# Reading a minibinder's interface with a Peribacillus DUF2624 protein

The target is a DUF2624 domain-containing protein from Peribacillus, possibly just one domain of it: MKFYEMMVNQKINNIKRDELLKIGRQYGVILSPEHAEKIASILNGKNINIFDPQQRQQVIQNIAAIAGKKTALQIESIFNKLT

The starting design is a minibinder of 94 residues: SARLRKAIDDAKRGLEEAEDALNDPNAKLYRILFLVDGALEASGEPPEEDEEEAAAADENDPAVRRRLRRKLRRQIRRLRRRIRRLERELRRSQ

Predicted complex (target, then binder):
Amino acid sequence: MKFYEMMVNQKINNIKRDELLKIGRQYGVILSPEHAEKIASILNGKNINIFDPQQRQQVIQNIAAIAGKKTALQIESIFNKLT
Amino acid sequence: SARLRKAIDDAKRGLEEAEDALNDPNAKLYRILFLVDGALEASGEPPEEDEEEAAAADENDPAVRRRLRRKLRRQIRRLRRRIRRLERELRRSQ
């Protein structure tokens, strides 16, 4: 599904706080607005390919540093469902 | 216009990938739903708000899989209609 992967990466790289909160709720993840803002800033504009395991893991580590391990595991669960 | 042609092409690619993926009885249905909903958004179709409530359910549960497949059929019909509308708009612009 190559078009799917492109679309997912584009969504991630253009993500804003409110959209991240909405996607989180869709996957059973409740983020604080403050954490969603920080995570969106980490993701937006970075040309991340979440289908690359190394880039995905680095993003998860960056989220853990900014928003804590619990939040990072929650985001990782979303990425696992998309990949 | 070039924008309209690109929108049609992207929507058609999304539809084709979704239909191909649905042929697999073990398909990851949440991935296909994400694809179809994303194609609808990219083509300018507004998202449906009730769609948000179902995503946490276990997609390996047969009842959940049936509900997801029904939802996917609806969203695929919406995407086909959207493509037809865009094609009509392209013809009018020529």

The site is mostly helical. Binder helix 1 lays D10, R13 and E17 against target F3, and E17 also hydrogen-bonds to the nearby target backbone. From binder helix 2, R31, F34 and L35 cover a largely hydrophobic patch that includes target Y4, M7, V8 and L82. Binder E41 forms a salt bridge with target K11, although it lies close to the like-charged target E19, and a binder loop reaches target K22 and Q26.

Every structure and outcome here is computed, and none comes from a binding measurement. Each mutant carries one or two swaps in the binder and is compared with the baseline, the best design so far.

## The surface around target F3 and Y4

What happens when D10V in helix 1 is combined with L35I in helix 2? The mutant comes out behind the starting design in the prediction. Binder V10 touches target M7 instead of F3, while I35 keeps target Y4 but gives up the leucine's contacts with F3 and M7. Binder E17 also loses target M1 and its hydrogen bonds to the backbone of K2 and F3. Both new side chains branch near the backbone, which may fit these helices poorly, but their effects cannot be separated.

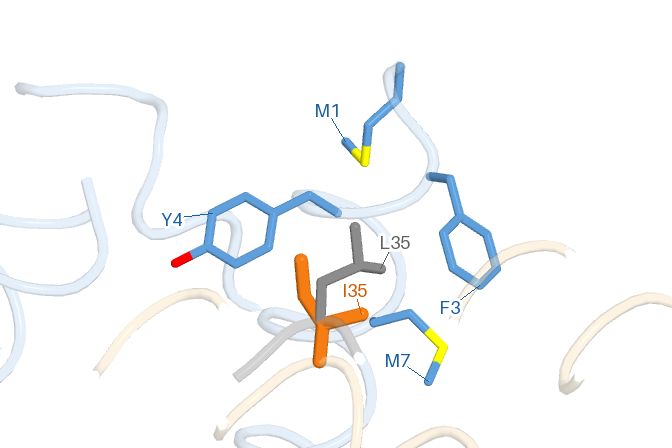
The L35I swap beside target M1, F3, Y4 and M7, with the old side chain gray, the new one orange and target residues blue. Each close-up shows one of several predicted models, with close polar atoms joined by dashes; the text goes by what most predictions agree on, which may be fewer bonds.

What does G14A, a single added methyl group in helix 1, do? It brings a predicted gain and becomes the baseline. Glycine only grazes target F3, whereas alanine rests against it, probably filling a small gap while also favoring the helix. Binder D10 gains target M7, binder F34 gains target I23, and binder A56 gains target Y27. Binder E17 loses the same contacts as in the previous mutant, so those losses alone need not set a design back.

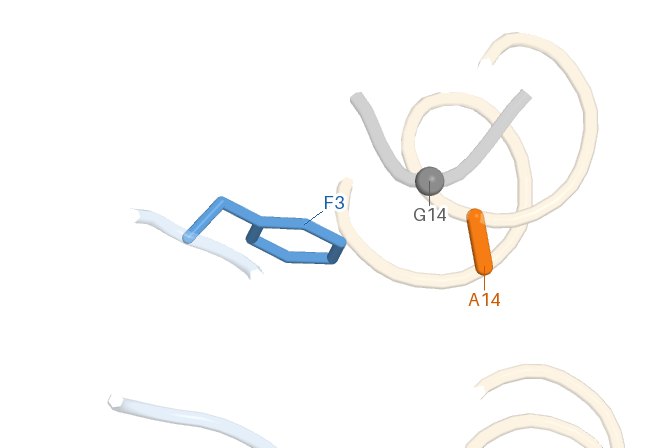
The G14A swap beside target F3.

How does this baseline respond to R31F in helix 2 with A55N in the loop? The predicted loss is large. Before the swaps, binder R31 lies against target Y4 and L82, and A55 just brushes target G28. Afterward the binder cannot be placed reliably, so there are no new contacts to read. Position 31 is the likelier cause given its greater involvement, though the pair does not establish that.

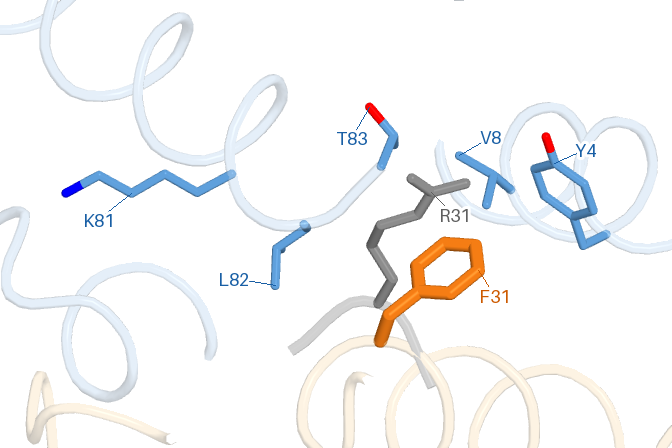
The R31F swap with target Y4, V8, K81, L82 and T83.

What if R13G removes a side chain from helix 1? This mutant scores far below the baseline. The arginine leans on target F3, but glycine hardly reaches it, and binder A14 loses its F3 contact too. Arginine's hydrocarbon stem can cover an aromatic ring, so the likely cost is lost packing, perhaps with a loosened helix.

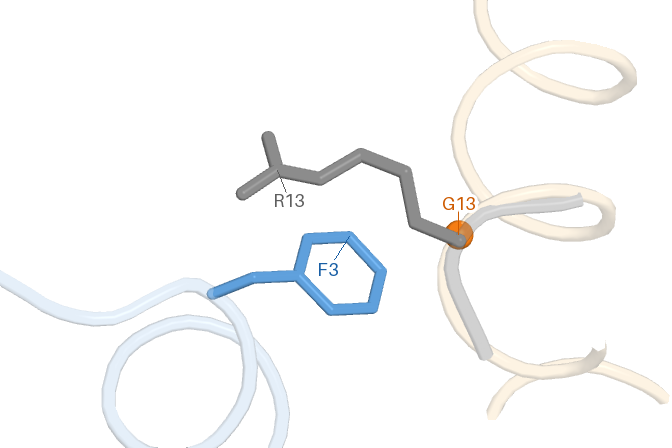
The R13G swap beside target F3.

And what of R13Q at that position, together with E87R in helix 3? The pair is predicted to be neutral and is not carried forward. Glutamine keeps the contact with target F3, and binder L35 picks up F3 as well. Position 87 has no lasting target contact with either charge. This suggests that a long, flexible side chain can serve at position 13 without being positive.

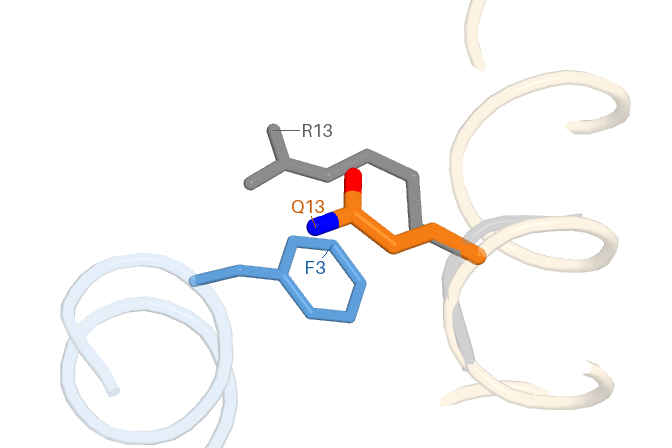
The R13Q swap beside target F3.

What follows from changing two neighbors in helix 2, F34N and L35M? The predicted effect is strongly negative. In the baseline, binder F34 spans target V8, K11, I23 and L82, while L35 meets target Y4 and M7. The mutant has no trustworthy modelled arrangement on the target. Small, polar asparagine seems a poor substitute for a ring in such nonpolar surroundings, although methionine may contribute.

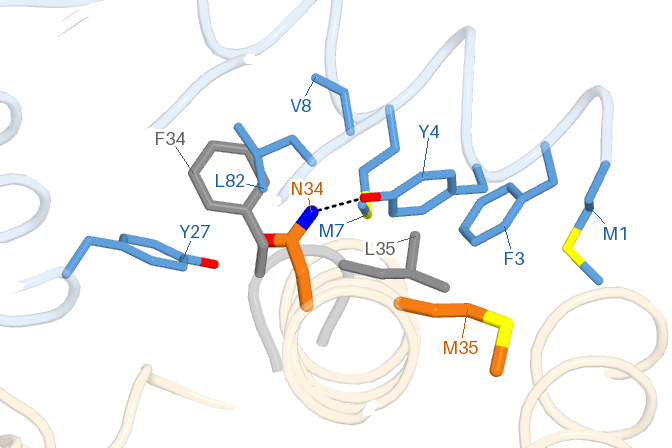
The F34N and L35M swaps among target residues including Y4, M7, V8 and L82.

How do two hydrophobic swaps in helix 1, D10L and R13V, fare? They come out far behind in the prediction. Binder D10 touches target F3 and M7, but leucine retains only M7. Valine still meets target F3, as the arginine does, while binder A14 loses it. Added hydrophobicity apparently cannot make up for an altered fit around the ring, whichever swap alters it.

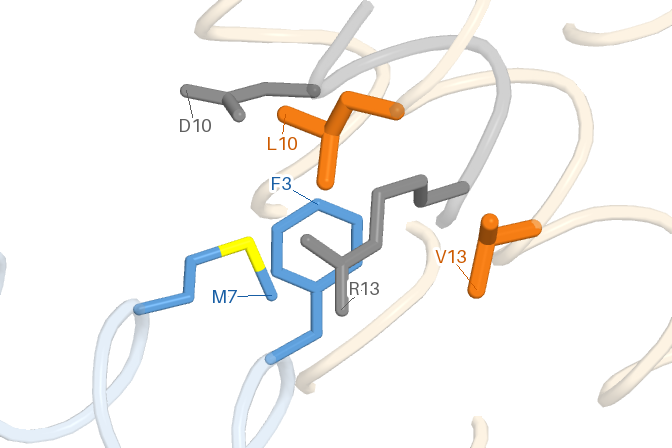
The D10L and R13V swaps with target F3 and M7.

What does an aromatic ring do there, with R13F alone? It is predicted to be deleterious. The new phenylalanine keeps the contact with target F3, but binder A14 loses that ring and binder D10 loses target M7. In helix 2, F34 trades target I23 for M7, and Y30 gains target K81. A rigid ring at position 13 may suit this surface less well than a flexible chain.

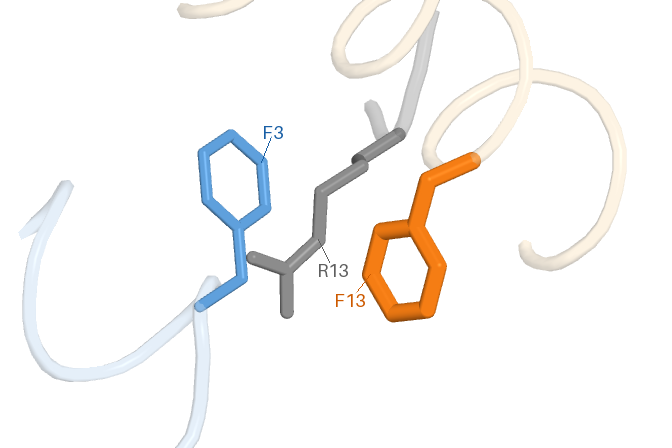
The R13F swap beside target F3.

## The loop facing target Q26

How does E53M, in the loop after helix 2, compare? It scores about level with the baseline, which stays as it is. Glutamate skims target R25 and Q26, and methionine settles more fully against Q26. Meanwhile, binder A56 loses target Y27. The two changes may offset each other, or this edge of the interface may simply matter little.

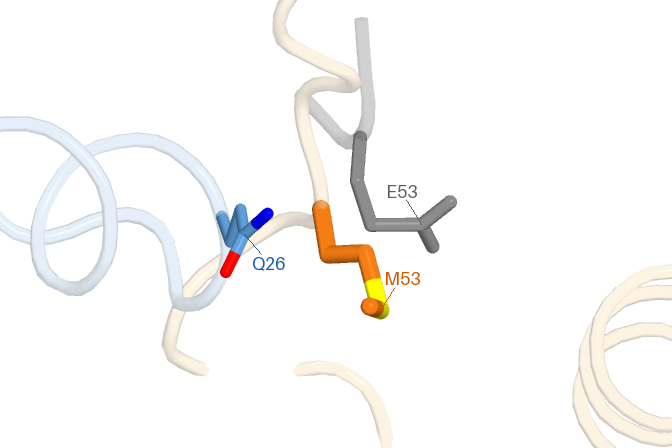
The E53M swap beside target Q26, with the old binder laid onto the new pose.

## The helices facing target F3, Y4 and L82

What is the effect of R31V by itself in helix 2? It produces a large predicted loss. Arginine reaches both target Y4 and L82, but the shorter valine reaches only Y4. Binder D10 loses target M7, binder A56 loses target Y27, and binder K71 comes near the like-charged target K22, although binder F34 gains target I12. Since this swap stands alone, it shows that position 31 matters, plausibly for its reach.

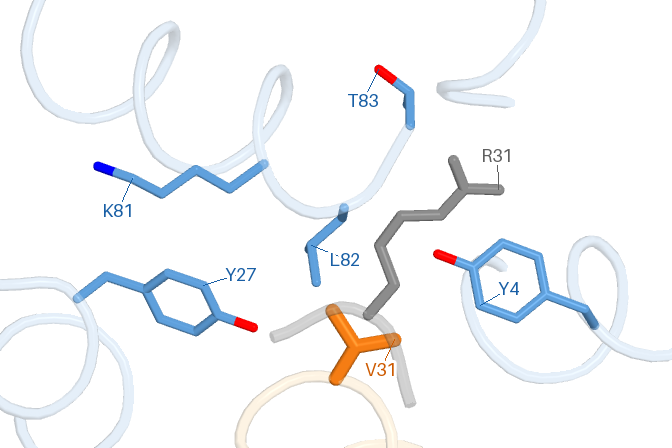
The R31V swap with target Y4, Y27, K81, L82 and T83.

What about R31F with F34Y, both in helix 2? The pair is predicted to be strongly deleterious. Binder R31 and F34 share target L82 in the baseline and between them also cover Y4, V8, K11 and I23, but the mutant's placement is too uncertain to interpret. Tyrosine's hydroxyl could be awkward in a nonpolar patch. However, R31F also appears in an earlier mutant with the same result, so F34Y cannot be judged separately.

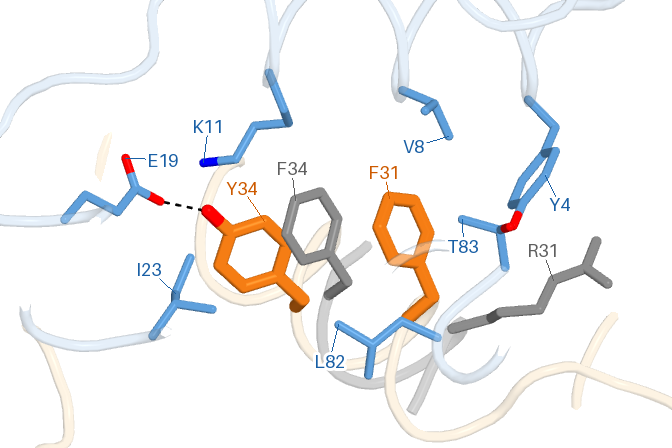
The F34Y and R31F swaps among target residues including Y4, V8, K11, I23 and L82.

Back in helix 1, how does D10E behave alongside R13G? The mutant scores far below the baseline. Binder E10 keeps target F3 but loses the aspartate's contact with M7. As with R13G alone, glycine scarcely meets target F3 and binder A14 parts from it. The glycine could account for the result, and lengthening the acid at position 10 does not rescue it.

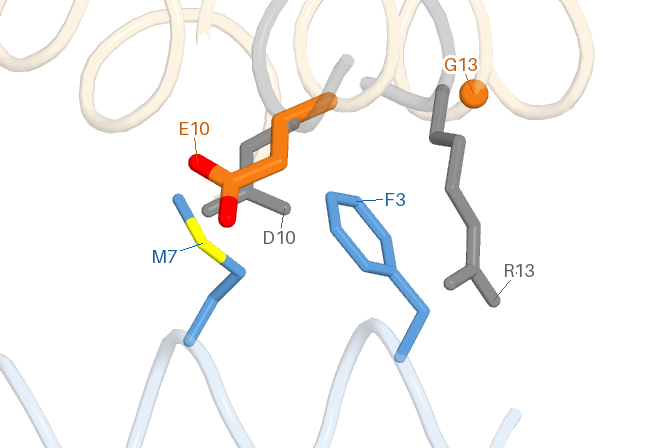
The D10E and R13G swaps with target F3 and M7.

## The rim near target K81, F3 and Y27

What happens with K28S, in the loop leading into helix 2? It comes out ahead in the prediction and joins G14A in the baseline. Neither lysine nor serine makes a sustained contact with the target. Nearby, binder R31 gains a hydrogen bond to the backbone of target K81, while binder A56 loses target Y27. Serine often stabilizes the start of a helix and might help position R31, but that indirect explanation is an inference.

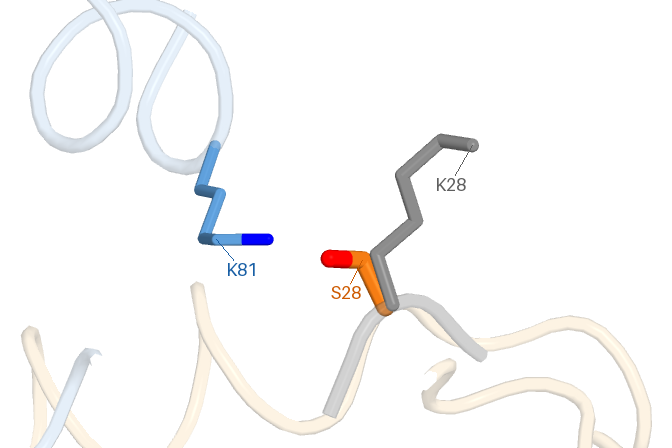
The K28S swap with target K81.

How does E17A in helix 1 affect the updated baseline? Its predicted effect is negative, and by a wide margin. Glutamate lies against target F3, whereas alanine has no persistent target contact. Binder D10 also loses target M7 and binder F34 loses target I23, though binder Y30 gains target K81. The longer side chain may help hold the binder's orientation, which would explain changes extending into helix 2.

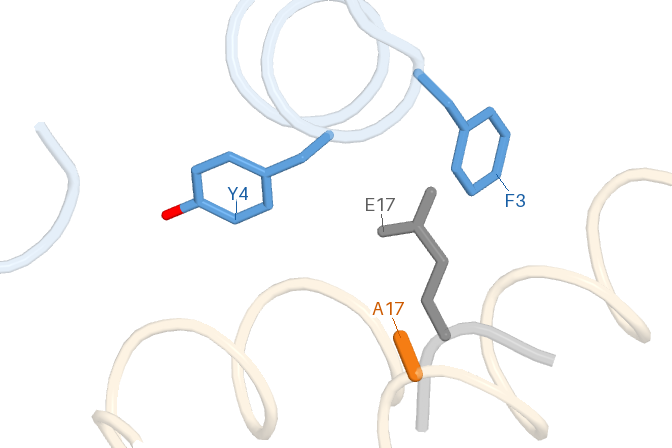
The E17A swap beside target F3 and Y4.

What comes of pairing E16K in helix 1 with Y30F in helix 2? The combination is predicted to be beneficial, and both swaps enter the baseline. Position 16 has no regular contact with the target before or after. Binder Y30 rests on target Y27 and shares a backbone hydrogen bond with it; phenylalanine keeps the packing without that bond. These contacts do not explain the gain, and neither swap can take the credit alone.

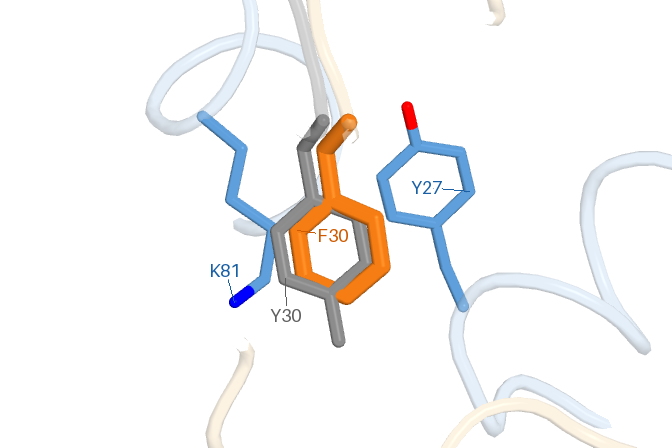
The Y30F swap beside target Y27 and K81.

## The hydrophobic face from target F3 to L82

Where do E17R in helix 1 and F34L in helix 2 leave the design? They put it far behind the baseline in the prediction. By now binder E17 only glances off target F3, while F34 contacts target V8, K11, I12, I23 and L82. No dependable complex emerges for the mutant. Leucine may be too small to replace the ring, but the charge reversal also falls at a position already shown to be sensitive.

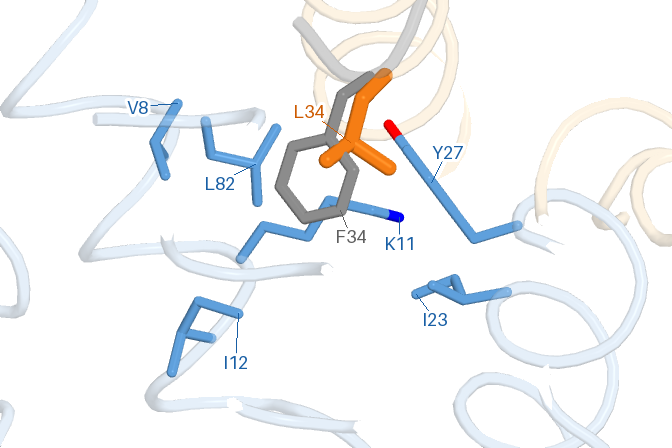
The F34L swap with target V8, K11, I12, I23, Y27 and L82, with the mutant laid onto the earlier design's pose.

How does R13F in helix 1 fare on the present baseline? This time the predicted loss is large. Both arginine and phenylalanine contact target F3, and no other contact changes stand out to explain the result. The shifts seen with the earlier R13F are therefore unlikely to be the whole story. Flexibility or a polar tip, which arginine and glutamine share, may be what counts.

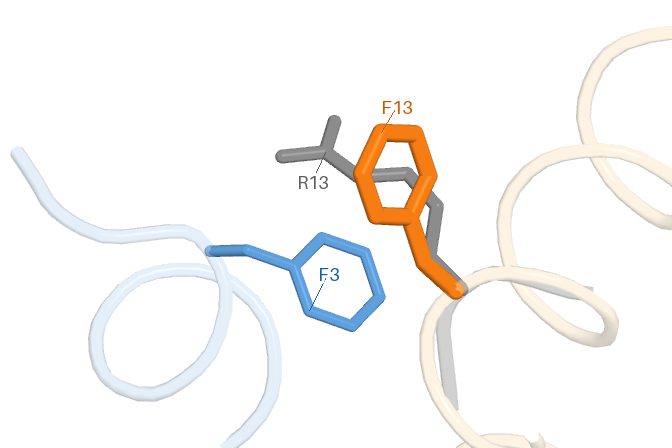
The R13F swap next to target F3.

What do R31T and A42L, toward opposite ends of helix 2, do together? They are predicted to be highly deleterious. Threonine keeps target Y4 but loses the arginine's contact with L82 and its hydrogen bond to the K81 backbone. Binder A42 only just reaches target Q10, whereas leucine presses against Q10 and M7, and binder D10 loses target M7. The added packing does not save the pair, and the resemblance to R31V suggests that shortening position 31 is costly.

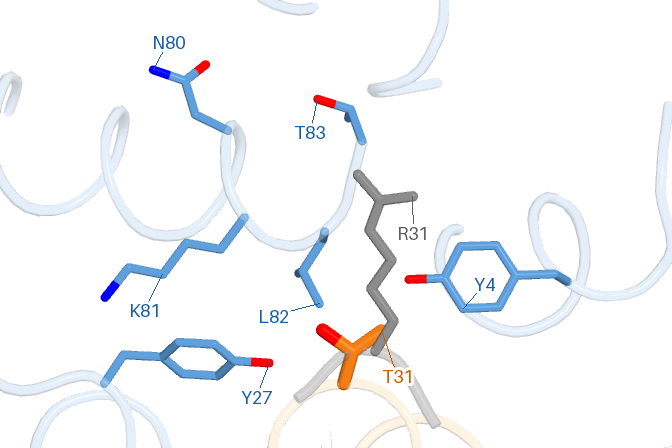
The R31T swap with target Y4, Y27, N80, K81, L82 and T83.

What results from R31E and F34N, one turn apart in helix 2? The mutant scores far below the baseline. The swaps replace the arginine that links target Y4, K81 and L82 and the ring that covers the patch around target V8 and I23. The modelled complex is too uncertain to show what the new residues touch. Glutamate cannot donate arginine's hydrogen bond and asparagine offers little nonpolar surface, so either or both could be responsible.

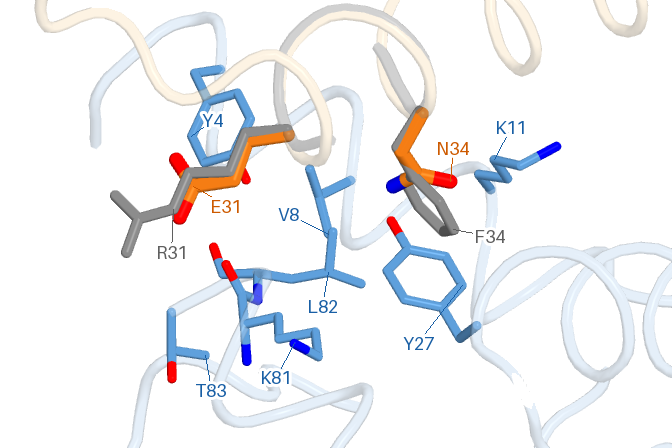
The F34N and R31E swaps near target Y4, V8, K11, K81 and L82, with the mutant laid onto the earlier design's pose.

## The interface as a whole

The best design overall carries G14A, E16K, K28S and Y30F: SARLRKAIDDAKRALKEAEDALNDPNASLFRILFLVDGALEASGEPPEEDEEEAAAADENDPAVRRRLRRKLRRQIRRLRRRIRRLERELRRSQ

It comes out far ahead of the starting design in the prediction, and its interface is modelled with confidence.

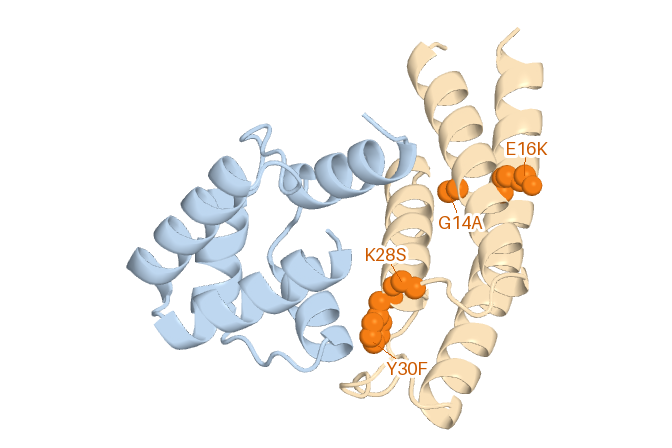
The whole final complex, with the target pale blue, the binder pale orange and the side chains that differ from the start as orange spheres.

On binder helix 2, the predictions favor phenylalanine at 34 against target V8, K11, I12, I23 and L82, and leucine at 35 against target Y4 and M7, although neither position is varied alone. At 31 they favor arginine, long enough to span target Y4 and L82 and able to hydrogen-bond to the K81 backbone, with serine at 28 in the preceding loop. Phenylalanine at 30 covers target Y27 and is favored together with lysine at binder position 16. Binder E41 keeps its salt bridge with target K11 and its proximity to target E19, but its contribution is untested.

On helix 1, the predictions favor a close fit around target F3: aspartate at 10, which also reaches target M7, a long, flexible, polar-tipped residue at 13, alanine at 14, and glutamate retained at 17 despite its light contact. They disfavor glycine or phenylalanine at 13, alanine at 17, short branched side chains at 31, and every tested combination that replaces binder F34. Extra hydrophobic bulk is no dependable route to a predicted gain, especially when it costs contacts that neighboring residues already make.